The target is a DUF3263 domain-containing protein from Mycobacteriales, possibly just one domain of it. Its binding site is largely helical, and the binder is an 87-residue minibinder.

Target sequence: MLSERDAELLAFEQQAGVRNPGAKEELIVRRFGISPVRYYQRLNQLVDCPDAWEAHPLLMGRLARIRDRRARDRYDSAHE

Starting binder sequence: SSRELQELLEIVEELNKIARADPRLKRSPIGKKIDFVYSGLMEYVEIAPPSEEAQKALVDTIVERMREKGARSLDEQLDVMVDIIRG

Predicted starting complex, target first:
Amino acid sequence: MLSERDAELLAFEQQAGVRNPGAKEELIVRRFGISPVRYYQRLNQLVDCPDAWEAHPLLMGRLARIRDRRARDRYDSAHE
Amino acid sequence: SSRELQELLEIVEELNKIARADPRLKRSPIGKKIDFVYSGLMEYVEIAPPSEEAQKALVDTIVERMREKGARSLDEQLDVMVDIIRG
């Protein structure tokens, strides 16, 4: 079950561009009053939340693929 | 740069391994701070768009605030990181 705050974060992420991550992070602070670290931490947690997949299946799929790829890259670096 | 954030993550990850291996430390205030900082930073880098500028700005903010507060102990340094992560 998505809270109103979680739904707002997902809606923002779905419509936000990624051309200028620094500018996006400044906007996150102004709009949500939380650090960019906290924002992305919450998005990461929502990838494990069935209600988020129900509401935003394409976004969750994209974020899951990014997370899986970066986890793979860390594993490969650690095993040389 | 992204290398500086990776170095910070490696340090916090090692602290987290130590804290998780000791139930008394894990439950302590400092163990909880270590967990919060590690989880926040790891979950950030797993998802956030890569940006050397943004990652360097995060590390620089942490370092500068530690200097301003005179944070010398691990506990004090963790407090700075917790505050920055919470926003």
């Amino acid at each position: 079950m998505l809270s109103e705050r979680d739904a707002e974060l997902l809606a923002f992420e779905q419509q936000a561009g990624v051309r200028n991550p620094g500018a996006k992070e400044e906007l996150i602070v102004r709009r949500f009053g939380i650090s960019p670290v906290r924002y992305y931490q919450r998005l990461n947690q929502l990838v494990d939340c069935p209600d988020a997949w129900e509401a935003h299946p394409l976004l969750m799929g994209r974020l899951a693929r990014i997370r899986d790829r970066r986890a793979r890259d860390r594993y490969d670096s650690a095993h040389e | 740069s992204s290398r500086e954030l990776q170095e910070l993550l490696e340090i916090v990850e090692e602290l987290n391994k130590i804290a998780r291996a000791d139930p008394r430390l894990k439950r302590s205030p400092i163990g909880k701070k270590i967990d919060f900082v590690y989880s926040g930073l790891m979950e950030y880098v797993e998802i956030a768009p890569p940006s050397e500028e943004a990652q360097k700005a995060l590390v620089d903010t942490i370092v500068e605030r530690m200097r301003e507060k005179g944070a010398r102990s691990l506990d004090e340094q963790l407090d700075v990181m917790v505050d920055i992560i919470r926003g």

The site includes target P21 and E25, a stretch from S35 to N44, and L63 with the arginines R67, R70 and R74. All structures and binding changes here are computational predictions, not measurements. Each variant is made from and compared with the parent, the best design so far. Substitutions are always in the binder.

## Position 42

Does M to K at position 42 give a binder at least as good as the parent? Yes, and it is predicted to surpass it. The methionine, in binder helix 3, rests against target R74. Lysine has no lasting partner, and binder E43 loses its hydrogen bond to target Q45. These losses do not explain the gain. K42 is carried forward.

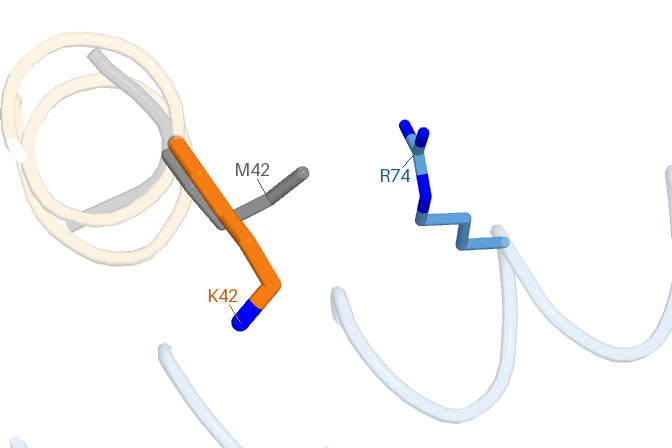
M to K at position 42 beside target R74, with the old side chain gray, the new one orange and the target blue. Throughout, dashed lines are the polar contacts of just the one model drawn; the text goes by what most predictions agree on, which may be fewer bonds.

## Position 43

Where does E to G at position 43 stand relative to the parent? Far ahead in predicted binding. The helix 3 glutamate presses against target Q41 and N44 and hydrogen-bonds to both, whereas glycine only grazes them and Y40. Binder E46 loses a hydrogen bond to target N44, but binder F36 and S39 gain hydrogen bonds to target Q41, and binder L9 reaches target R74. Removing a long side chain probably lets the helix settle better. G43 is kept.

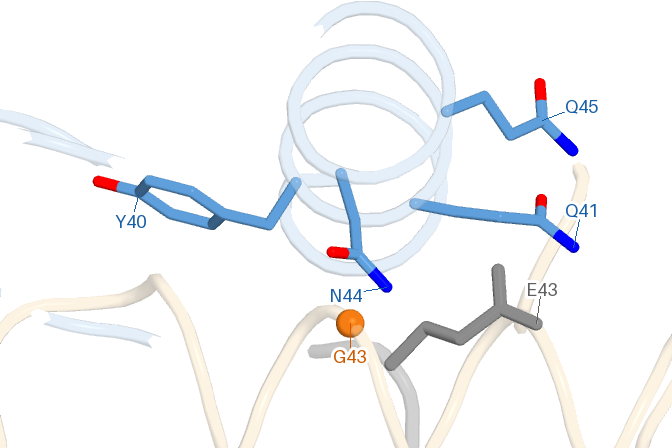
E to G at position 43, with target Y40, Q41, N44 and Q45.

## Positions 36 and 48

Do F to W at position 36 and A to P at position 48 sacrifice binding strength? Yes, predicted strength drops sharply. In helix 3, tryptophan keeps phenylalanine's contacts with target Q41 and adds R38. In the loop, proline retains alanine's contact with target Y40 and backbone hydrogen bond to R70. However, binder P49 leaves target Y40, and binder I85 leaves target R38. Extra bulk or a stiffer loop may displace these neighbors. The parent stays.

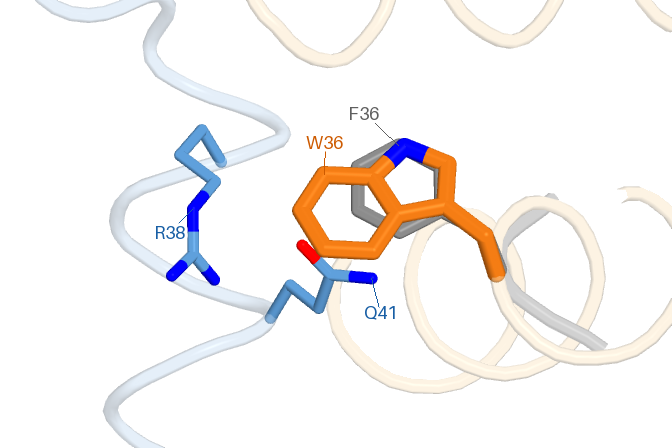
F to W at position 36, with target R38 and Q41.

## Position 47

What happens to binding with I to L at position 47? Predicted binding increases. Both side chains, at the end of helix 3, nestle against target L43, N44 and R67. Leucine gives up target Y40 and a backbone hydrogen bond to R70, but reaches L63. Branching farther from the backbone may suit this partly hydrophobic patch, and leucine generally favors helices. L47 joins the parent.

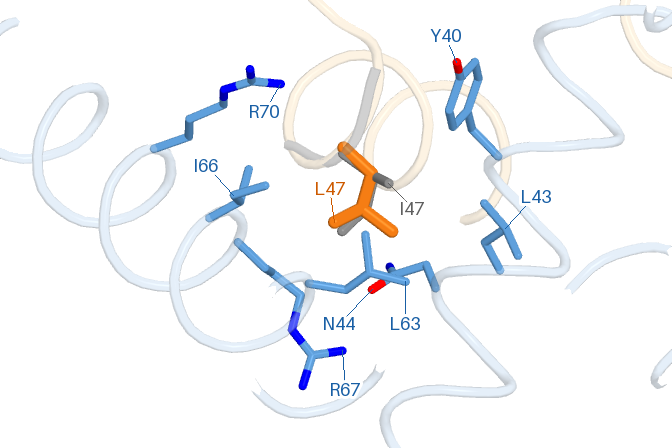
I to L at position 47, with target Y40, L43, N44, L63, R67 and R70.

## Positions 48 and 49

Are A to V at position 48 and P to W at position 49 bad news for binding? Yes, modelled binding suffers badly. Valine still meets target Y40 but lacks alanine's backbone hydrogen bond to R70. Proline lies against target V18, P21 and Y40, while tryptophan sits at R70, D73 and R74 instead. Binder S51 also loses target P21, and binder L47 trades target L63 for Y40. The loop appears to lose its seating, and neither substitution is kept.

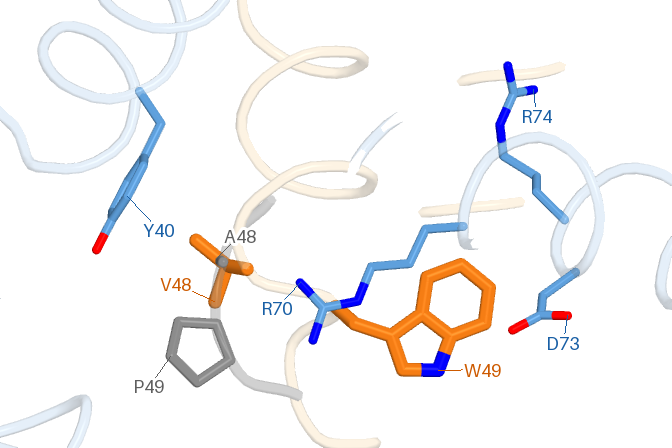
A to V at position 48 and P to W at position 49, with the old binder overlaid on the new arrangement beside target Y40, R70, D73 and R74.

## Position 40

Does G to W at position 40 at least match the parent? No, it is predicted to fall far short. This helix 3 glycine lightly brushes target V37 and Q41. With tryptophan, the binder cannot be placed reliably, so its contacts are unknown. A plausible reading is that the helix passes too close to the target to admit a large ring. G40 stays.

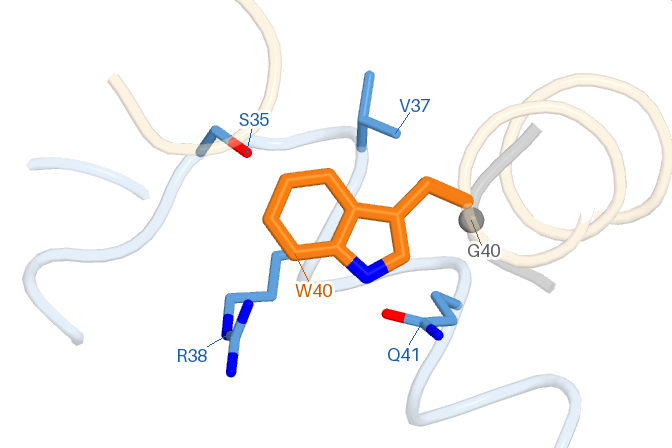
G to W at position 40, with target S35, V37, R38 and Q41.

## Positions 13 and 85

Where does the variant with E to V at position 13 and I to V at position 85 stand? Far behind the parent in computed binding. Valine in helix 1 cannot replace glutamate's salt bridge to target R74. In helix 5, the other valine preserves isoleucine's contacts with target S35 and V37 and adds a backbone hydrogen bond with R38. The lost charge pair is the likelier cause, though neither substitution is tested alone. Both are dropped.

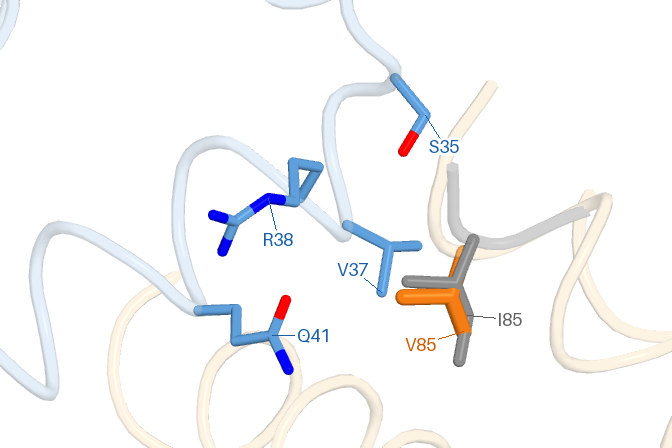
I to V at position 85, with target S35, V37, R38 and Q41.

## Positions 44 and 46

Do Y to F at position 44 and E to K at position 46 cost binding strength? Yes, the predicted cost is large. Without tyrosine's hydroxyl, the helix 3 ring loses its hydrogen bond to target E25. It also leaves target P36, while staying on V37 and Y40. Lysine keeps glutamate's contacts with target R67 and R70 but brings positive charge among arginines. Either could hurt, and new hydrogen bonds from binder S39 and V45 do not compensate. The parent is unchanged.

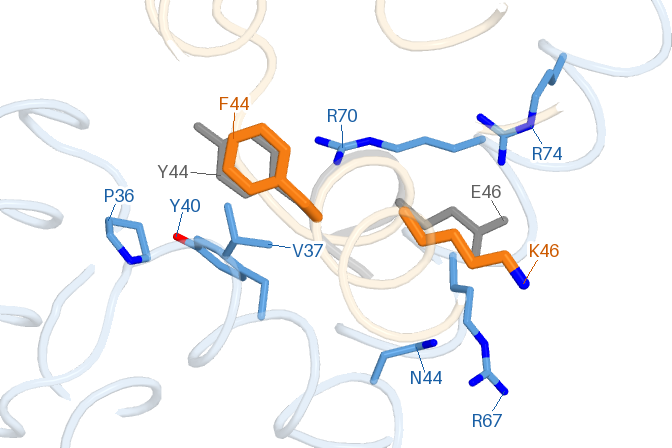
Y to F at position 44 and E to K at position 46, with target P36, V37, Y40, R67, R70 and R74.

## Position 43 again

What does G to F at position 43 do to binding? Predicted binding decreases steeply. Glycine sits just within reach of target Y40, Q41 and N44, and phenylalanine yields no trustworthy arrangement of the complex. Together with the earlier gain on removing glutamate, this suggests too little room for a large side chain. The parent keeps glycine.

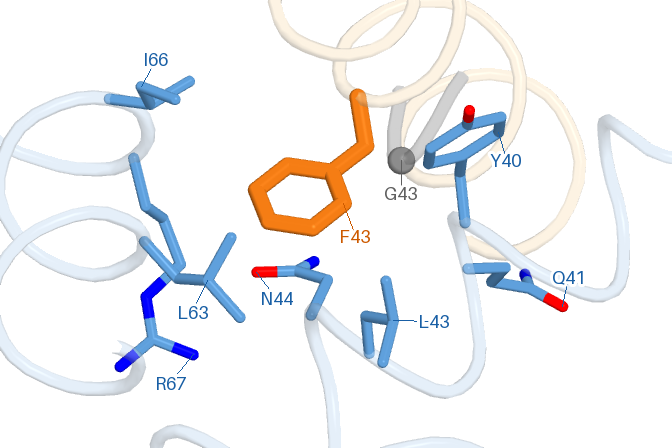
G to F at position 43, with target residues including Y40, Q41 and N44.

## Positions 47 and 54

Do L to F at position 47 and A to G at position 54 spell trouble? Yes, binding is expected to suffer greatly. Phenylalanine gains target Y40 and V47 but loses L43, and glycine in helix 4 gives up alanine's faint contact with target E25. Binder Y44 and P49 no longer lean on target E25 and Y40, respectively. The ring may be too bulky, or glycine may loosen its helix. Neither is retained.

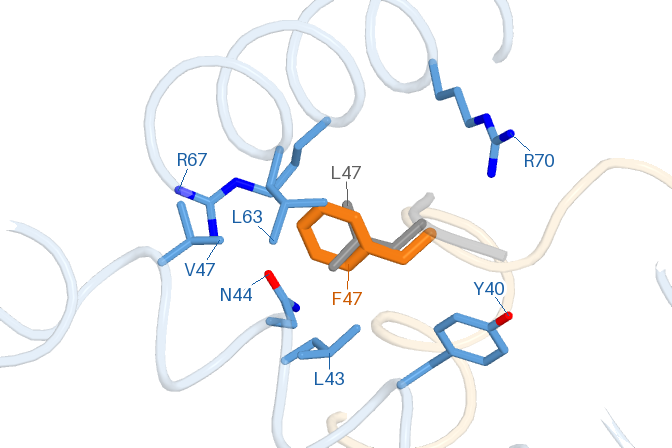
L to F at position 47, with target Y40, L43, N44, V47, L63 and R67.

## Positions 45 and 54

Do V to R at position 45 and A to T at position 54 clear the bar set by the parent? No, predicted binding falls short. The helix 3 valine only skims target R70 and R74, whereas arginine lies against R74, bringing like charges together. Threonine makes fuller contact than alanine, meeting target P21 and E25. Repulsion may outweigh that added contact, but the effects are not separated. Both substitutions are set aside.

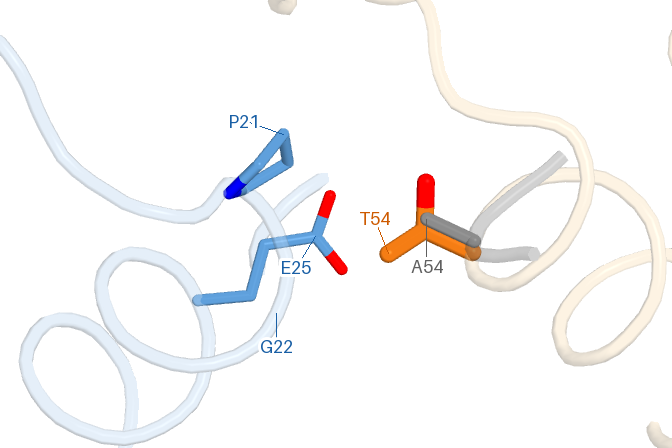
A to T at position 54, with target P21, G22 and E25.

## Positions 46 and 50

How does the variant with E to Q at position 46 and P to W at position 50 compare? It is predicted to trail the parent. Glutamine preserves the contacts with target R67 and R70 and adds a hydrogen bond to N44. In the loop, tryptophan remains as marginal to target P21 and R70 as proline. The contacts do not explain the decline, though lost negative charge or loop rigidity might. The parent stands.

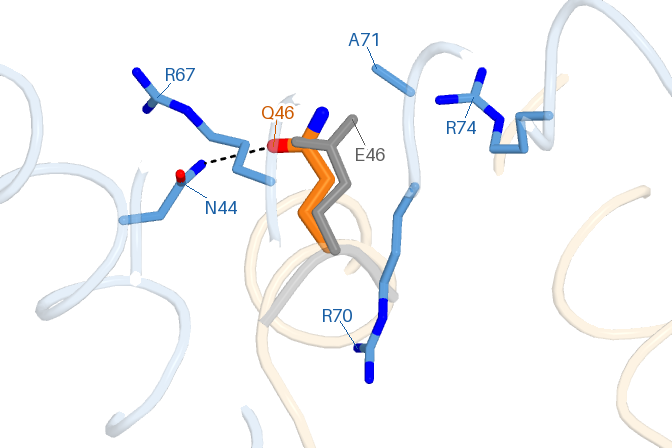
E to Q at position 46, with target N44, R67, R70, A71 and R74.

## Positions 43 and 54

Do G to A at position 43 and A to L at position 54 sacrifice binding strength? No, predicted strength improves. Alanine fits against target Y40, Q41 and N44, which glycine hardly reaches. Leucine extends from helix 4 across target P21, G22 and E25. Binder E46 also settles against target R70 and A71, while binder S39 loses some contact with target Q41. Both substitutions plausibly fill spare space, so neither earns sole credit. Both are carried forward.

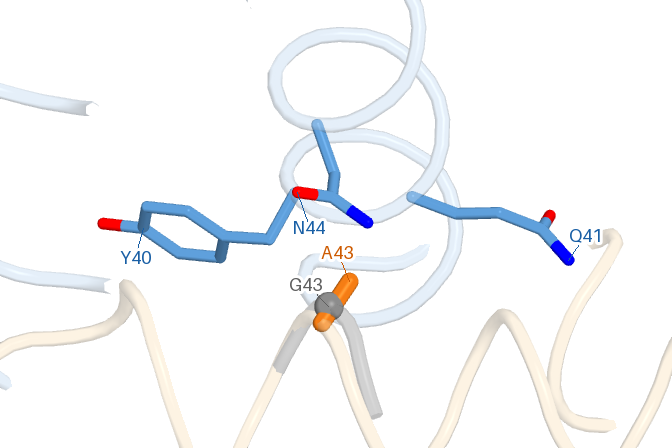
G to A at position 43, with target Y40, Q41 and N44.

## Positions 84 and 87

What happens with I to F at position 84 and G to E at position 87? Computed binding stays about the same. Like isoleucine, the helix 5 phenylalanine makes only glancing contact with target S35, now also with V37. The terminal glutamate turns a faint contact with target S35 into a hydrogen bond between backbones, which needs no particular side chain. This edge seems tolerant, and the parent is retained.

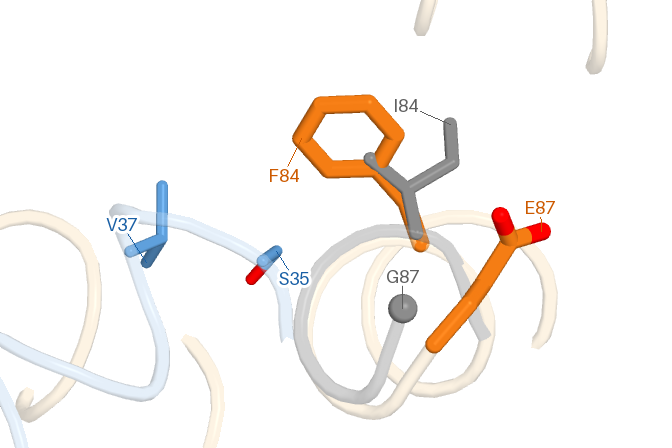
I to F at position 84 and G to E at position 87, with target S35 and V37.

## Position 86

Is R to K at position 86 bad news for binding? No, the prediction is roughly neutral. Both residues sit in helix 5 at the fringe of target I34 and S35. The positive charge is preserved, and there is apparently little contact to disturb. R86 stays.

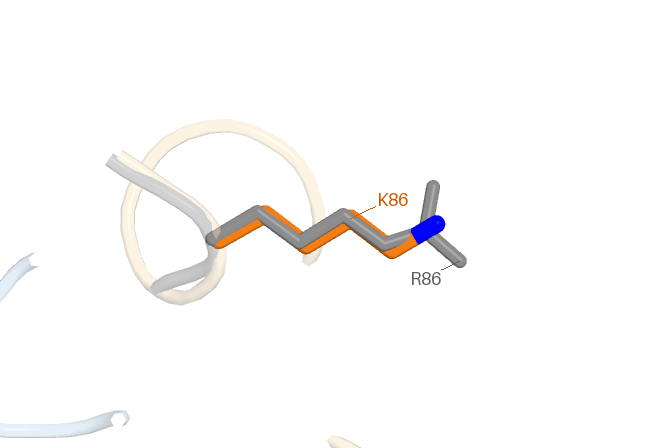
R to K at position 86, with no target residue near enough to show.

## Positions 42 and 52

Do K to R at position 42 and E to P at position 52 give a binder as good as the parent? Yes, predicted binding roughly matches it. Arginine keeps lysine's slight contact with target R74 and brushes N44. Position 52, in helix 4, has no persistent target partner as either residue, which fits the lack of change. Neither substitution is adopted.

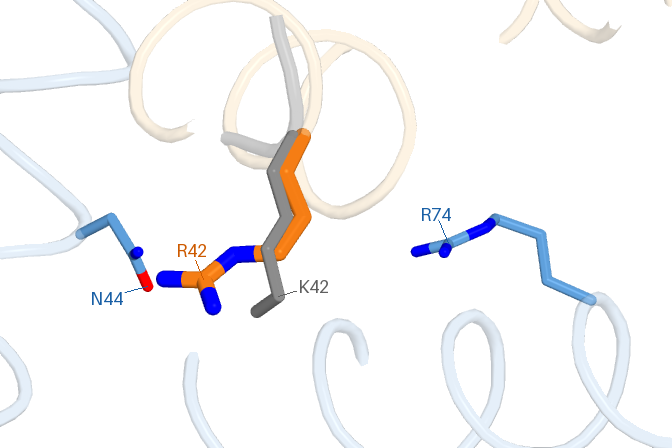
K to R at position 42, with target N44 and R74.

## Positions 46 and 47

Where do E to M at position 46 and L to M at position 47 leave the binder? Behind the parent in predicted binding. Binder M46 still meets target R70 and A71 but loses R67 and the salt bridge to R74. Binder M47 keeps leucine's partners and adds a backbone hydrogen bond to target R70, while binder A43 slips off target Y40. Lost charge is a reasonable explanation, though methionine's flexibility may contribute. Both are left out.

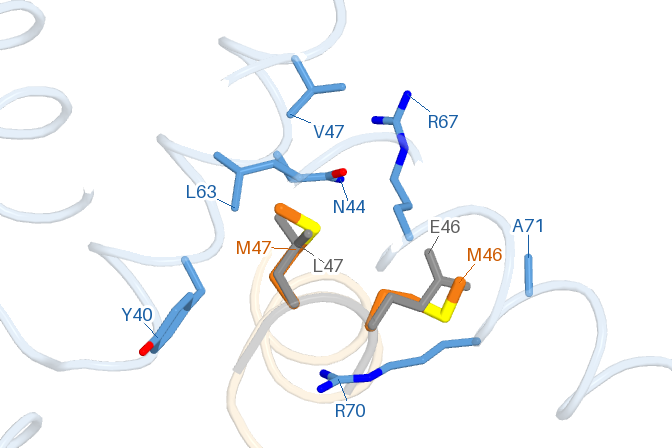
E to M at position 46 and L to M at position 47, with target Y40, N44, L63, R67, R70 and A71.

## What the target favors

The best design, predicted to bind far better than the start, carries M to K at position 42, E to A at position 43, I to L at position 47 and A to L at position 54.

Final binder sequence: SSRELQELLEIVEELNKIARADPRLKRSPIGKKIDFVYSGLKAYVELAPPSEELQKALVDTIVERMREKGARSLDEQLDVMVDIIRG

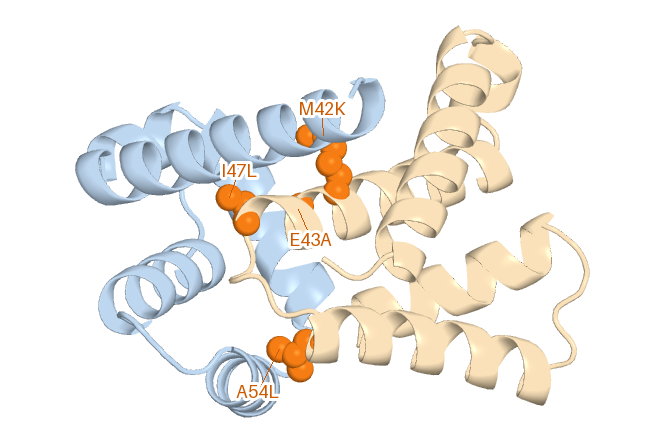
The final complex, with the target pale blue, the binder pale orange and side chains that differ from the start as orange spheres.

The predictions favor an interface built on binder helix 3, with small residues where it runs close to the target: glycine at position 40 and alanine or glycine at 43. Around them, binder F36 and S39 hydrogen-bond to target Q41. Tyrosine at 44 covers target P36, V37 and Y40 while bonding to E25, and leucine at 47 fits against target L43 and L63.

Toward the target's arginines, the predictions favor glutamates at binder positions 13 and 46, both paired with target R74. Every variant replacing either does worse, although each carries a second substitution. With the same caution, they favor the binder's A48 and P49 against target Y40, and leucine at 54 over target P21 and G22. Binder L58 and I85 add hydrophobic cover for target V37.

The predictions argue against bulky residues at binder positions 40 and 43 and, less certainly, against positive charge at 45 or 46, an aromatic ring at 47, and larger residues in the loop from 48 to 50.